The target is a DUF2087 domain-containing protein.

Target sequence: MSTFSRRETIPLAIDDLSGFARALRASLDAPPSHQQMLGLIARAAGYRNYQQLRAQAEPKPKADPKQVARALRHFDEHGRLLRFPGRTAMQALCLASIWARIPPRQVFNEREISARIDLHCAFRDAAQIRRSMVENRMLTRTCDGARYSRIEHRPSPEALALIAALQKL

Starting nanobody, numbered sequentially along its chain: QVQLVESGGGLVQAGGSLRLSCAASGSISSISVMGWYRQAPGKQRELVAAITSYGSTYYADSVKGRFTISRDNAKNTVYLQMNSLKPGDTAVYYCNLEQIRGDRLEEYWGQGTQVTVSS

Modelled complex:
């Protein structure tokens, strides 16, 4: 009864990843090698491997605020996509907001994934968005088109900033 | 940190009506999606209806024109008005809430309420 959970989200900044990995290894019986531990940490943090983490973490590219502001113009005050932009880079950014709102690790048929897309758009063209998400490798689909799933990846800095801005509406 | 409490299920004759309610408590985002799934014996769980906080709706083809989903944002409560019920609507109905918290999608589920439609 008295198990009052605090909020589960506790941010942690790690200034020295190699030092963090060494500390983790020191606390384990028969730990993986240092290199293997770095790989494990990177994958837990959402990267493919340690090389990807290292390349993207230092120096961290910041989101371009002009691109985020341009993307936001395509959304209403409720976070719905008002129109699909014409430029490829802007399309990818707007699609990332829809991608973030699709349940991961779940299989959808075409009607279900289209319905998920339609919930977050102010226009009626889920087929266009669905096709674009497959082309942008945000959704996978089977050869017969019967099943769709979200492709897991780390969004760009601009996409993360856009998603965060939409949550504040 | 969201809990969902369903009510309103029961036994009804074909052609009758039921109204399901689901009250959400906890930290609920202004861009959350609430809805209803159902699962009949021997079948996969299916999405029946969904509604956003701003009123965009979805209905499965099998229930269009018969079921109406609505949402009271002040009470964080979603309703499913089920009219013209058929024996094929017999299932356990589950309330669902989806929202983004931080950078991940969170899903919450109710315990389920039984709806039985007799011939």
């Amino acid at each position: 009864m008295s198990t009052f959970s605090r909020r589960e989200t506790i941010p942690l900044a790690i200034d020295d990843l190699s030092g963090f990995a060494r500390a983790l290894r020191a606390s384990l019986d028969a730990p993986p090698s240092h290199q293997q531990m770095l790989g494990l940490i990177a994958r837990a943090a959402g990267y493919r491997n340690y090389q990807q983490l290292r390349a993207q973490a230092e120096p961290k590219p910041k989101a371009d605020p002009k691109q985020v502001a341009r993307a936001l113009r395509h959304f209403d005050e409720h976070g719905r996509l008002l129109r699909f932009p014409g430029r490829t880079a802007m399309q990818a950014l707007c699609l990332a907001s829809i991608w973030a709102r699709i349940p991961p690790r779940q299989v959808f048929n075409e009607r279900e994934i289209s319905a998920r897309i339609d919930l977050h758009c102010a226009f009626r063209d889920a087929a266009q968005i669905r096709r674009s998400m497959v082309e942008n490798r945000m959704l996978t689909r089977t050869c017969d088109g019967a099943r769709y799933s979200r492709i897991e990846h780390r969004p760009s800095p601009e996409a993360l900033a856009l998603i965060a801005a939409l949550q504040k509406l | 940190q969201v809990q969902l409490v369903e009510s309103g299920g029961g036994l009804v004759q074909a052609g009758g009506s039921l109204r399901l309610s689901c009250a959400a408590s906890g930290s609920i985002s202004s861009i959350s999606v609430m809805g209803w799934y159902r699962q009949a014996p021997g079948k996969q769980r299916e999405l029946v209806a969904a509604i956003t906080s701003y009123g965009s709706t979805y209905y499965a083809d099998s229930v269009k024109g018969r079921f109406t989903i609505s949402r009271d944002n002040a009470k964080n409560t979603v309703y499913l008005q089920m009219n013209s019920l058929k024996p094929g609507d017999t299932a356990v109905y589950y309330c669902n809430l989806e929202q983004i918290r931080g950078d991940r999608l969170e899903e919450y589920w109710g315990q389920g309420t039984q709806v039985t439609v007799s011939s």

Nothing here was measured at the bench: every structure and outcome is a computed prediction.

## Variant 1: V33S + I100L

V33S + I100L came out behind the starting design in the prediction. In CDR1, V33 had grazed target L119 and H120, while I100 in CDR3 had rested against target A100, R101 and Q167. The variant could not be placed on the target with confidence, and either mutation might have been responsible. Neither was kept.

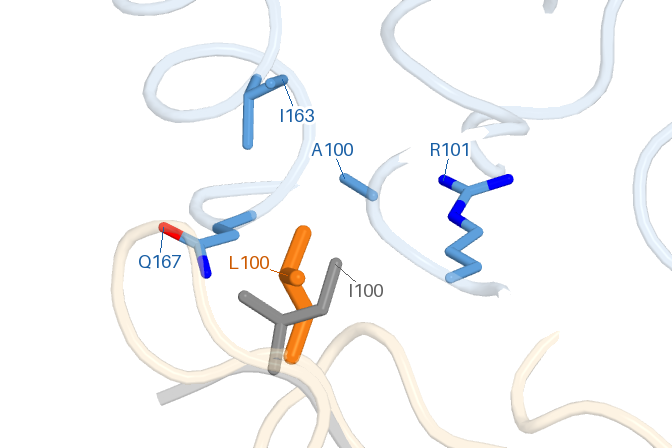
I100L near target A100, R101, I163 and Q167, with the old side chain gray, the new one orange and the target's residues blue. Each close-up shows one of several predicted models, with close polar atoms joined by dashes; only those that persist from model to model count as bonds in the text.

## Variant 2: E107N

With E107N in CDR3, the prediction put the variant behind the starting design. The glutamate had lain against target P103, and with the shorter, neutral asparagine no reliable complex emerged. Its reach or its negative charge may have mattered on this arginine-rich target, although it had formed no salt bridge.

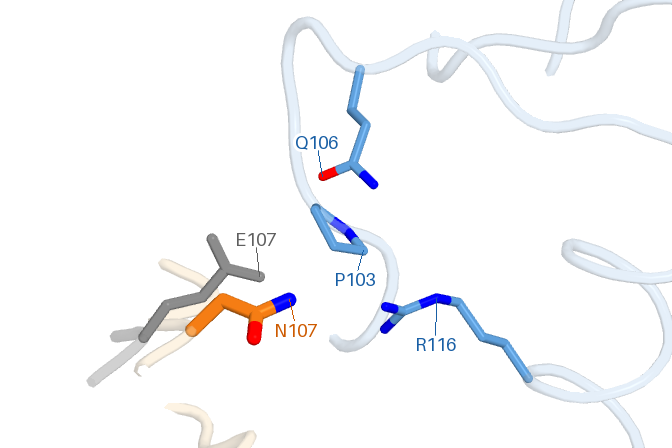
E107N with target P103, Q106 and R116.

## Variant 3: D103A

D103A came out ahead in the prediction and became the best design so far. This CDR3 aspartate had made no consistent contact, whereas alanine lightly touched target W99, L160, I163 and Q167. That patch is largely hydrophobic, so a methyl group probably suited it better than a carboxylate, which is costly to strip of water. The gain came despite the loss of a hydrogen bond from the backbone of binder G102 to target Q167.

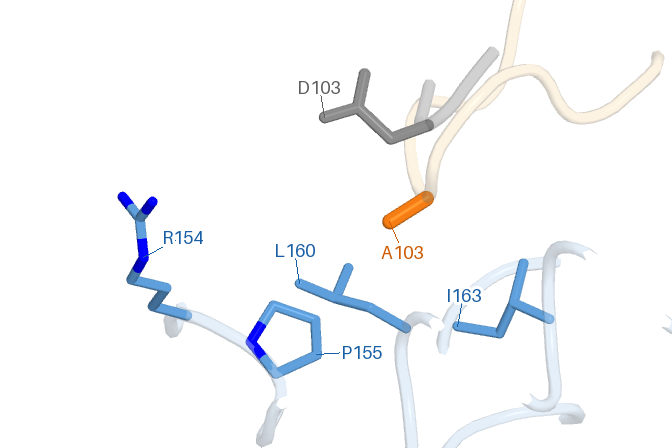
D103A with target R154, P155, L160 and I163.

## Variant 4: I100R

I100R, added to the D103A design, fell far behind it in the prediction. The isoleucine had nestled against target A100, R101 and Q167, with its backbone hydrogen-bonded to Q167. Arginine left the binding position uncertain. A long, positive side chain was probably a poor match for a partly nonpolar site that already held the charge of target R101.

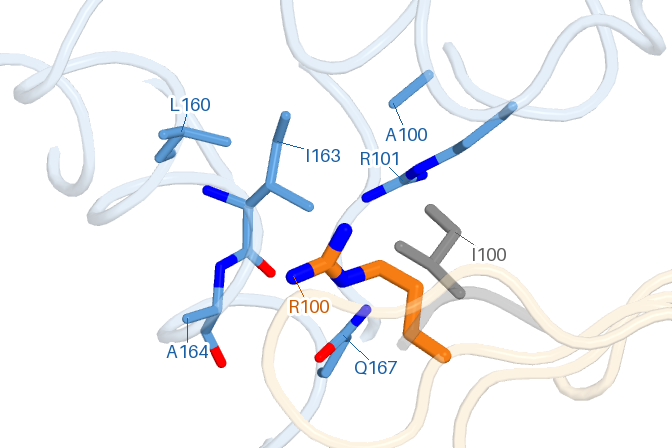
I100R, overlaid on the earlier design's pose, with target A100, R101, L160, I163, A164 and Q167.

## Variant 5: E98G

The prediction placed E98G well behind the best design so far. E98 in CDR3 had formed a salt bridge with target R116, and the glycine variant had no dependable fit to the target. Glycine removes the charge and also loosens the backbone, so either effect could have contributed.

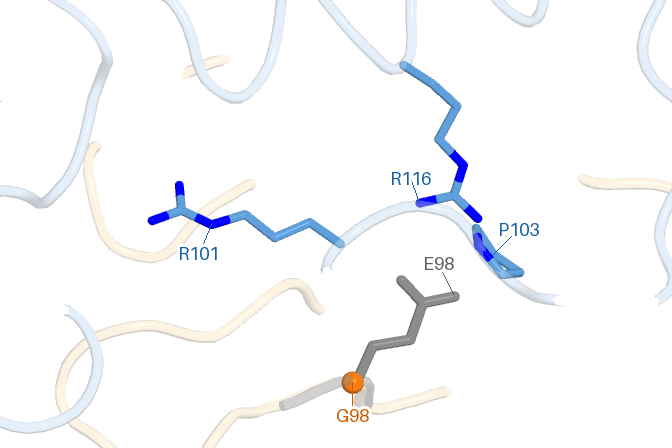
E98G, overlaid on the earlier design's pose, with target R101, P103 and R116.

## Variant 6: T52W

T52W in CDR2 came out far behind in the prediction. The small threonine had sat against target L119, and with tryptophan the complex could no longer be modelled confidently. A large ring can bury more hydrophobic surface only if there is room for it, and here there probably was not.

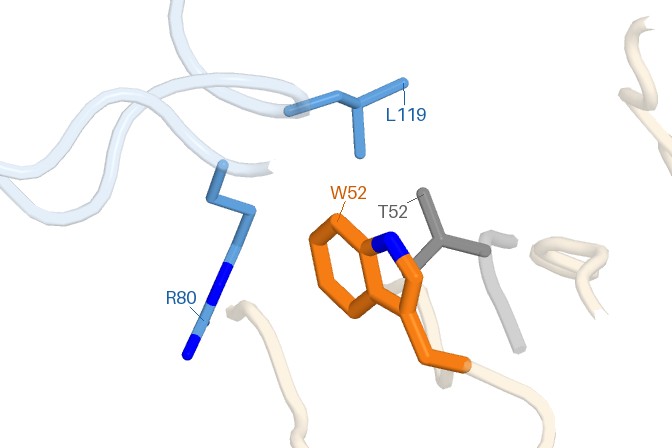
T52W with target R80 and L119.

## Variant 7: Y54G + I100L

Y54G + I100L came out far ahead in the prediction, and both mutations joined D103A in the best design so far. In CDR2, Y54 had leaned on target H78, while glycine only skimmed H78 and R80. L100 kept the isoleucine's contacts with target A100, R101 and Q167. Its backbone no longer bonded to Q167, but that of binder G102 did so again.

Losing the ring may have let CDR2 settle more comfortably, though the credit could not be divided between the mutations. Leucine was evidently acceptable here, which cast suspicion on V33S in variant 1, albeit in a different background.

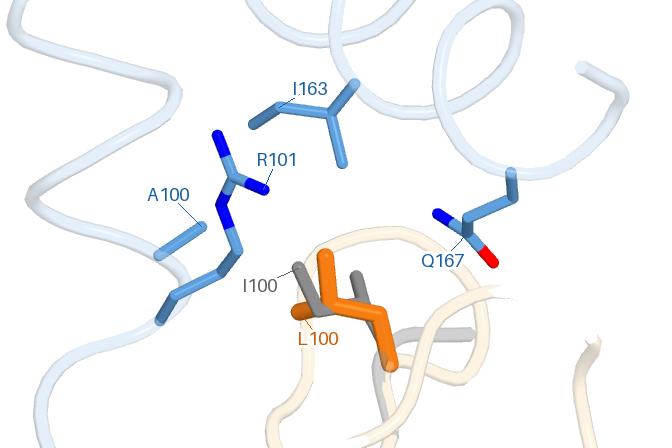
I100L with target A100, R101, I163 and Q167.

## Variant 8: E98G

Tried on the updated design, E98G again landed far behind in the prediction. The salt bridge to target R116 was gone, and so was any trustworthy placement of the nanobody. The gains made elsewhere had apparently not made this glutamate dispensable.

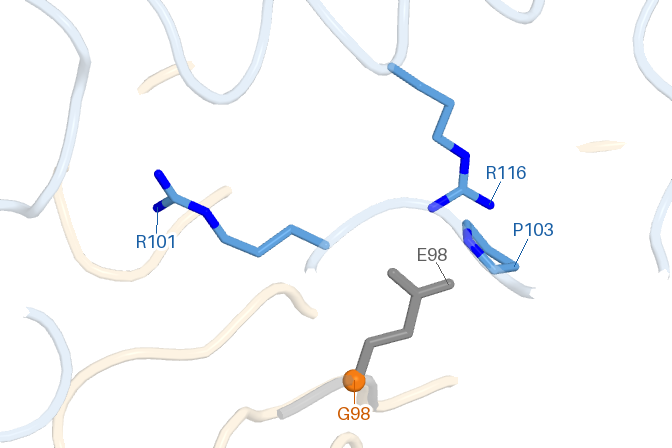
E98G, superimposed on the earlier design's pose, with target R101, P103 and R116.

## Variant 9: G54D

G54D finished far behind the best design so far in the prediction. Where glycine had just brushed target H78 and R80, aspartate pressed against both and formed a salt bridge with R80. Meanwhile, binder S56 lost its contact with target L119.

The new contacts alone would not explain such a drop. A side chain at position 54 may have shifted the loop or restricted a backbone shape that glycine adopts easily. An added salt bridge does not guarantee a better design.

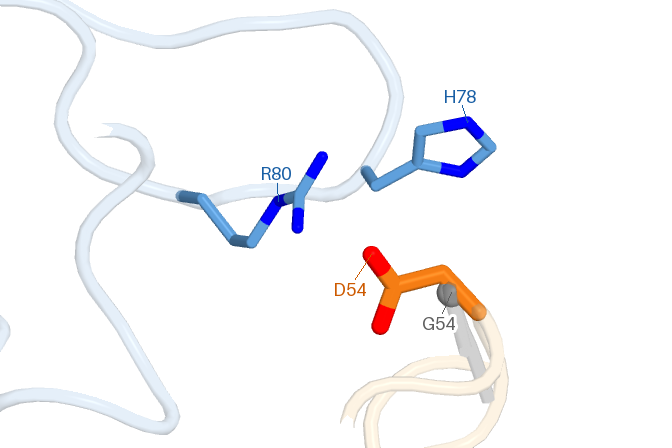
G54D with target H78 and R80.

## Variant 10: G102R

For G102R in CDR3, the prediction came out behind the best design so far. The glycine backbone had hydrogen-bonded to target Q167, whereas arginine made only glancing contact with it. The backbone of binder A103 bonded to Q167 instead. This suggests that the loop rearranged around a large side chain that offered little in return.

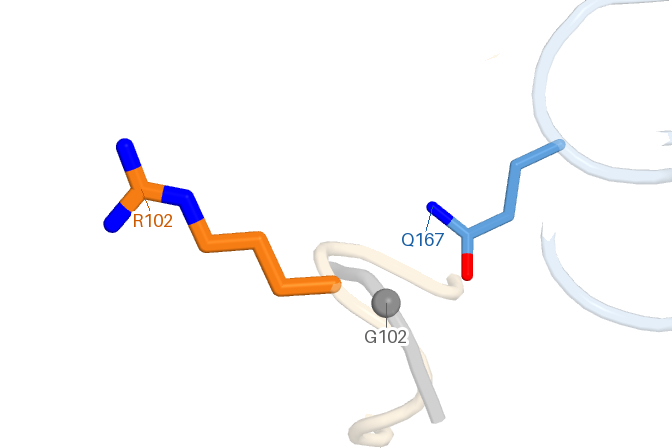
G102R with target Q167.

## Variant 11: E98Q

E98Q came out behind in the prediction by a wide margin. Glutamine has nearly the size and shape of glutamate and can still form hydrogen bonds, but it cannot make the salt bridge to target R116. No convincing complex was found. Together with the glycine variants, this pointed to negative charge as the property needed at position 98.

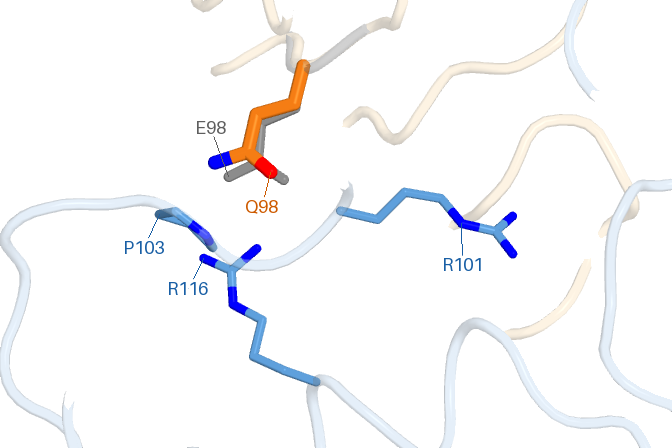
E98Q, overlaid on the earlier design's pose, with target R101, P103 and R116.

## Variant 12: S56N

S56N in CDR2 moved ahead in the prediction and was carried into the best design so far. Serine had hydrogen-bonded to target R80 and rested on L119. Asparagine kept both interactions and added hydrogen bonds to the target backbone at D118, L119 and C121. The backbone of binder G54 also gained a bond to R80.

Asparagine reaches farther than serine, and its amide can both donate and accept hydrogen bonds. That probably suited the exposed backbone groups where this target helix ends.

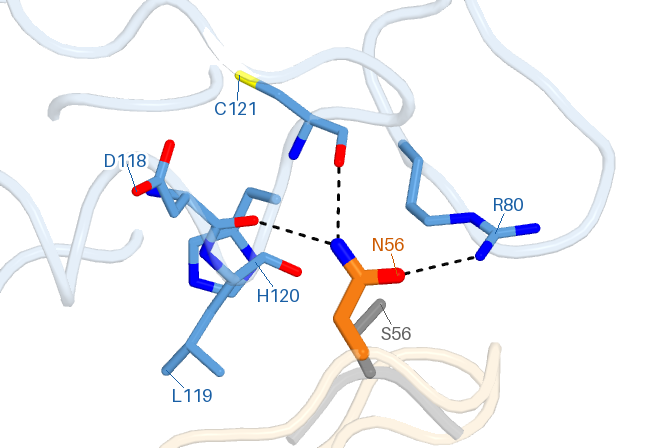
S56N with target R80, D118, L119, H120 and C121.

## Variant 13: G54Y

G54Y, which restored the original tyrosine, came out behind in the prediction. The ring lay against target H78 again, but the backbone hydrogen bond from position 54 to target R80 disappeared. Binder I31 also lost contact with target Q167.

This reversal isolated a benefit of glycine, at least alongside N56. With both tyrosine and aspartate trailing it, the loop seemed to fit best with no side chain here.

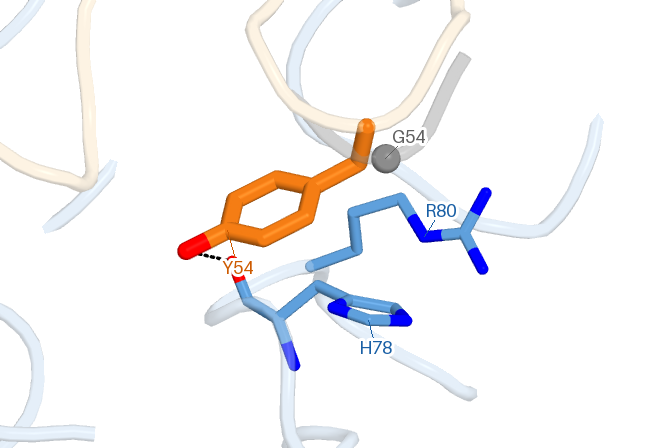
G54Y with target H78 and R80.

## Variant 14: S29T + Y58W

The pair S29T + Y58W trailed the best design so far in the prediction. Position 29 in CDR1 had no lasting target contact with either residue. In CDR2, Y58 had covered target A115, and tryptophan extended to L119 as well. Binder A50 also gained contact with L119, and binder S30 bonded to the backbone of target Q167.

However, binder N56 lost its contact with L119 and its bond to the C121 backbone, while binder G54 lost its bond to target R80. The larger ring may have displaced these more useful interactions, although an effect of S29T could not be excluded.

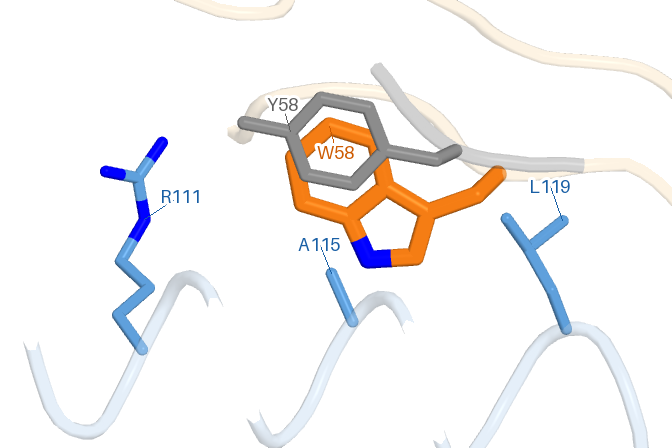
Y58W with target R111, A115 and L119.

## Variant 15: L100R

With L100R, the design dropped far behind in the prediction. Leucine had fitted against target A100, R101 and Q167, and arginine gave no well-defined binding position. As in variant 4, the likely problem was extra length and positive charge beside target R101.

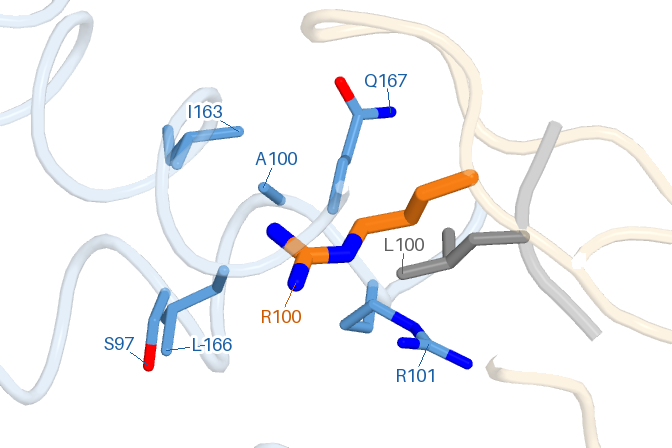
L100R with target S97, A100, R101, I163, L166 and Q167.

## Variant 16: L100F + A103S

L100F + A103S came out a long way behind in the prediction. Binder L100 had lain against target A100, R101 and Q167, while binder A103 had grazed target A100, P155, L160 and I163. The variant could not be positioned reliably. Phenylalanine may have been too bulky, or serine too polar for its hydrophobic surroundings, but neither was tested alone.

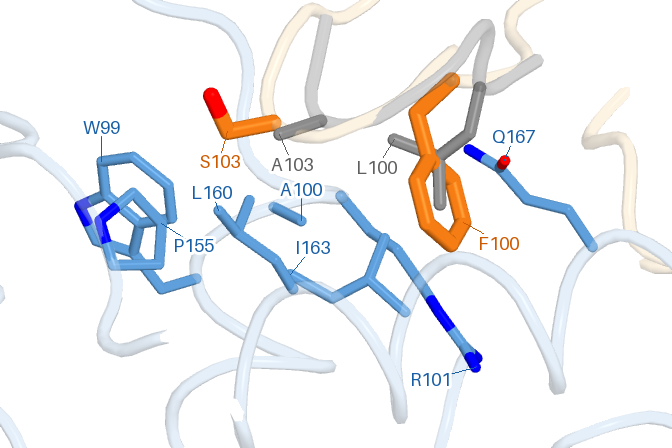
L100F + A103S with target W99, A100, R101, P155, L160, I163 and Q167.

## Variant 17: Y59Q

Y59Q came out about level with the best design so far in the prediction and was not kept. Neither tyrosine nor glutamine at this CDR2 position made steady contact with the target, which probably explains the lack of effect.

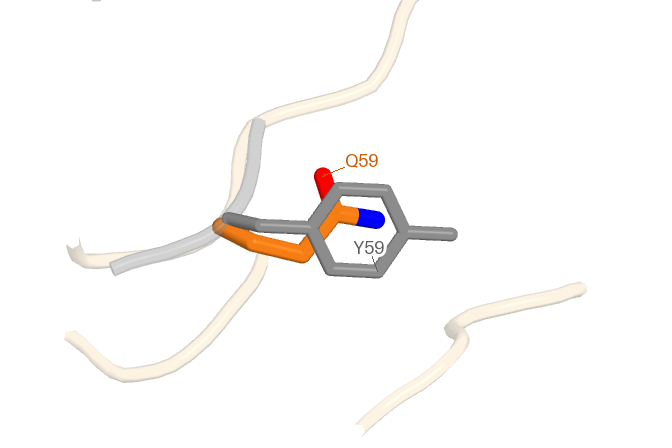
Y59Q, with no target residue close enough to be drawn.

## The final design

The best design overall was variant 12, carrying Y54G + S56N + I100L + D103A. It came out far ahead of the start in the prediction, with a confidently modelled interface.

Final sequence: QVQLVESGGGLVQAGGSLRLSCAASGSISSISVMGWYRQAPGKQRELVAAITSGGNTYYADSVKGRFTISRDNAKNTVYLQMNSLKPGDTAVYYCNLEQLRGARLEEYWGQGTQVTVSS

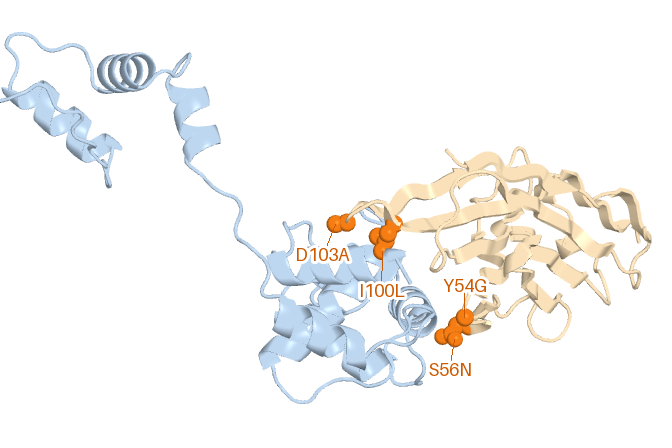
The whole final complex, with the target pale blue, the binder pale orange and the side chains that differ from the start as orange spheres.

In CDR3, the predictions favored a negative charge at position 98 to pair with target R116, and a medium-sized aliphatic residue at 100 against target A100, R101 and Q167. They preferred glycine at 102, its backbone bonded to Q167, and a small nonpolar residue at 103 beside target L160 and I163. Glutamate was preferred to asparagine at 107.

In CDR2, they favored a small residue at 52 against target L119, glycine at 54 beside R80, and asparagine at 56 to bond with R80 and the backbone of D118, L119 and C121. Binder Y58 on target A115 was best left as it was, on less direct evidence.

Other modelled contacts were never varied. Binder I31 met target L166 and Q167, and binder L105 met target R101, I102 and P103. In the framework, Y37 hydrogen-bonded to target R116 and D61 formed a salt bridge with target R111, though binder K64 brought a like charge close to R111.

The predictions argued against removing the charge at binder position 98, placing arginine at 100 or 102, adding bulk at 52, or putting tyrosine or aspartate at 54. Overall, they favored compact side chains that preserved the contacts of their neighbors.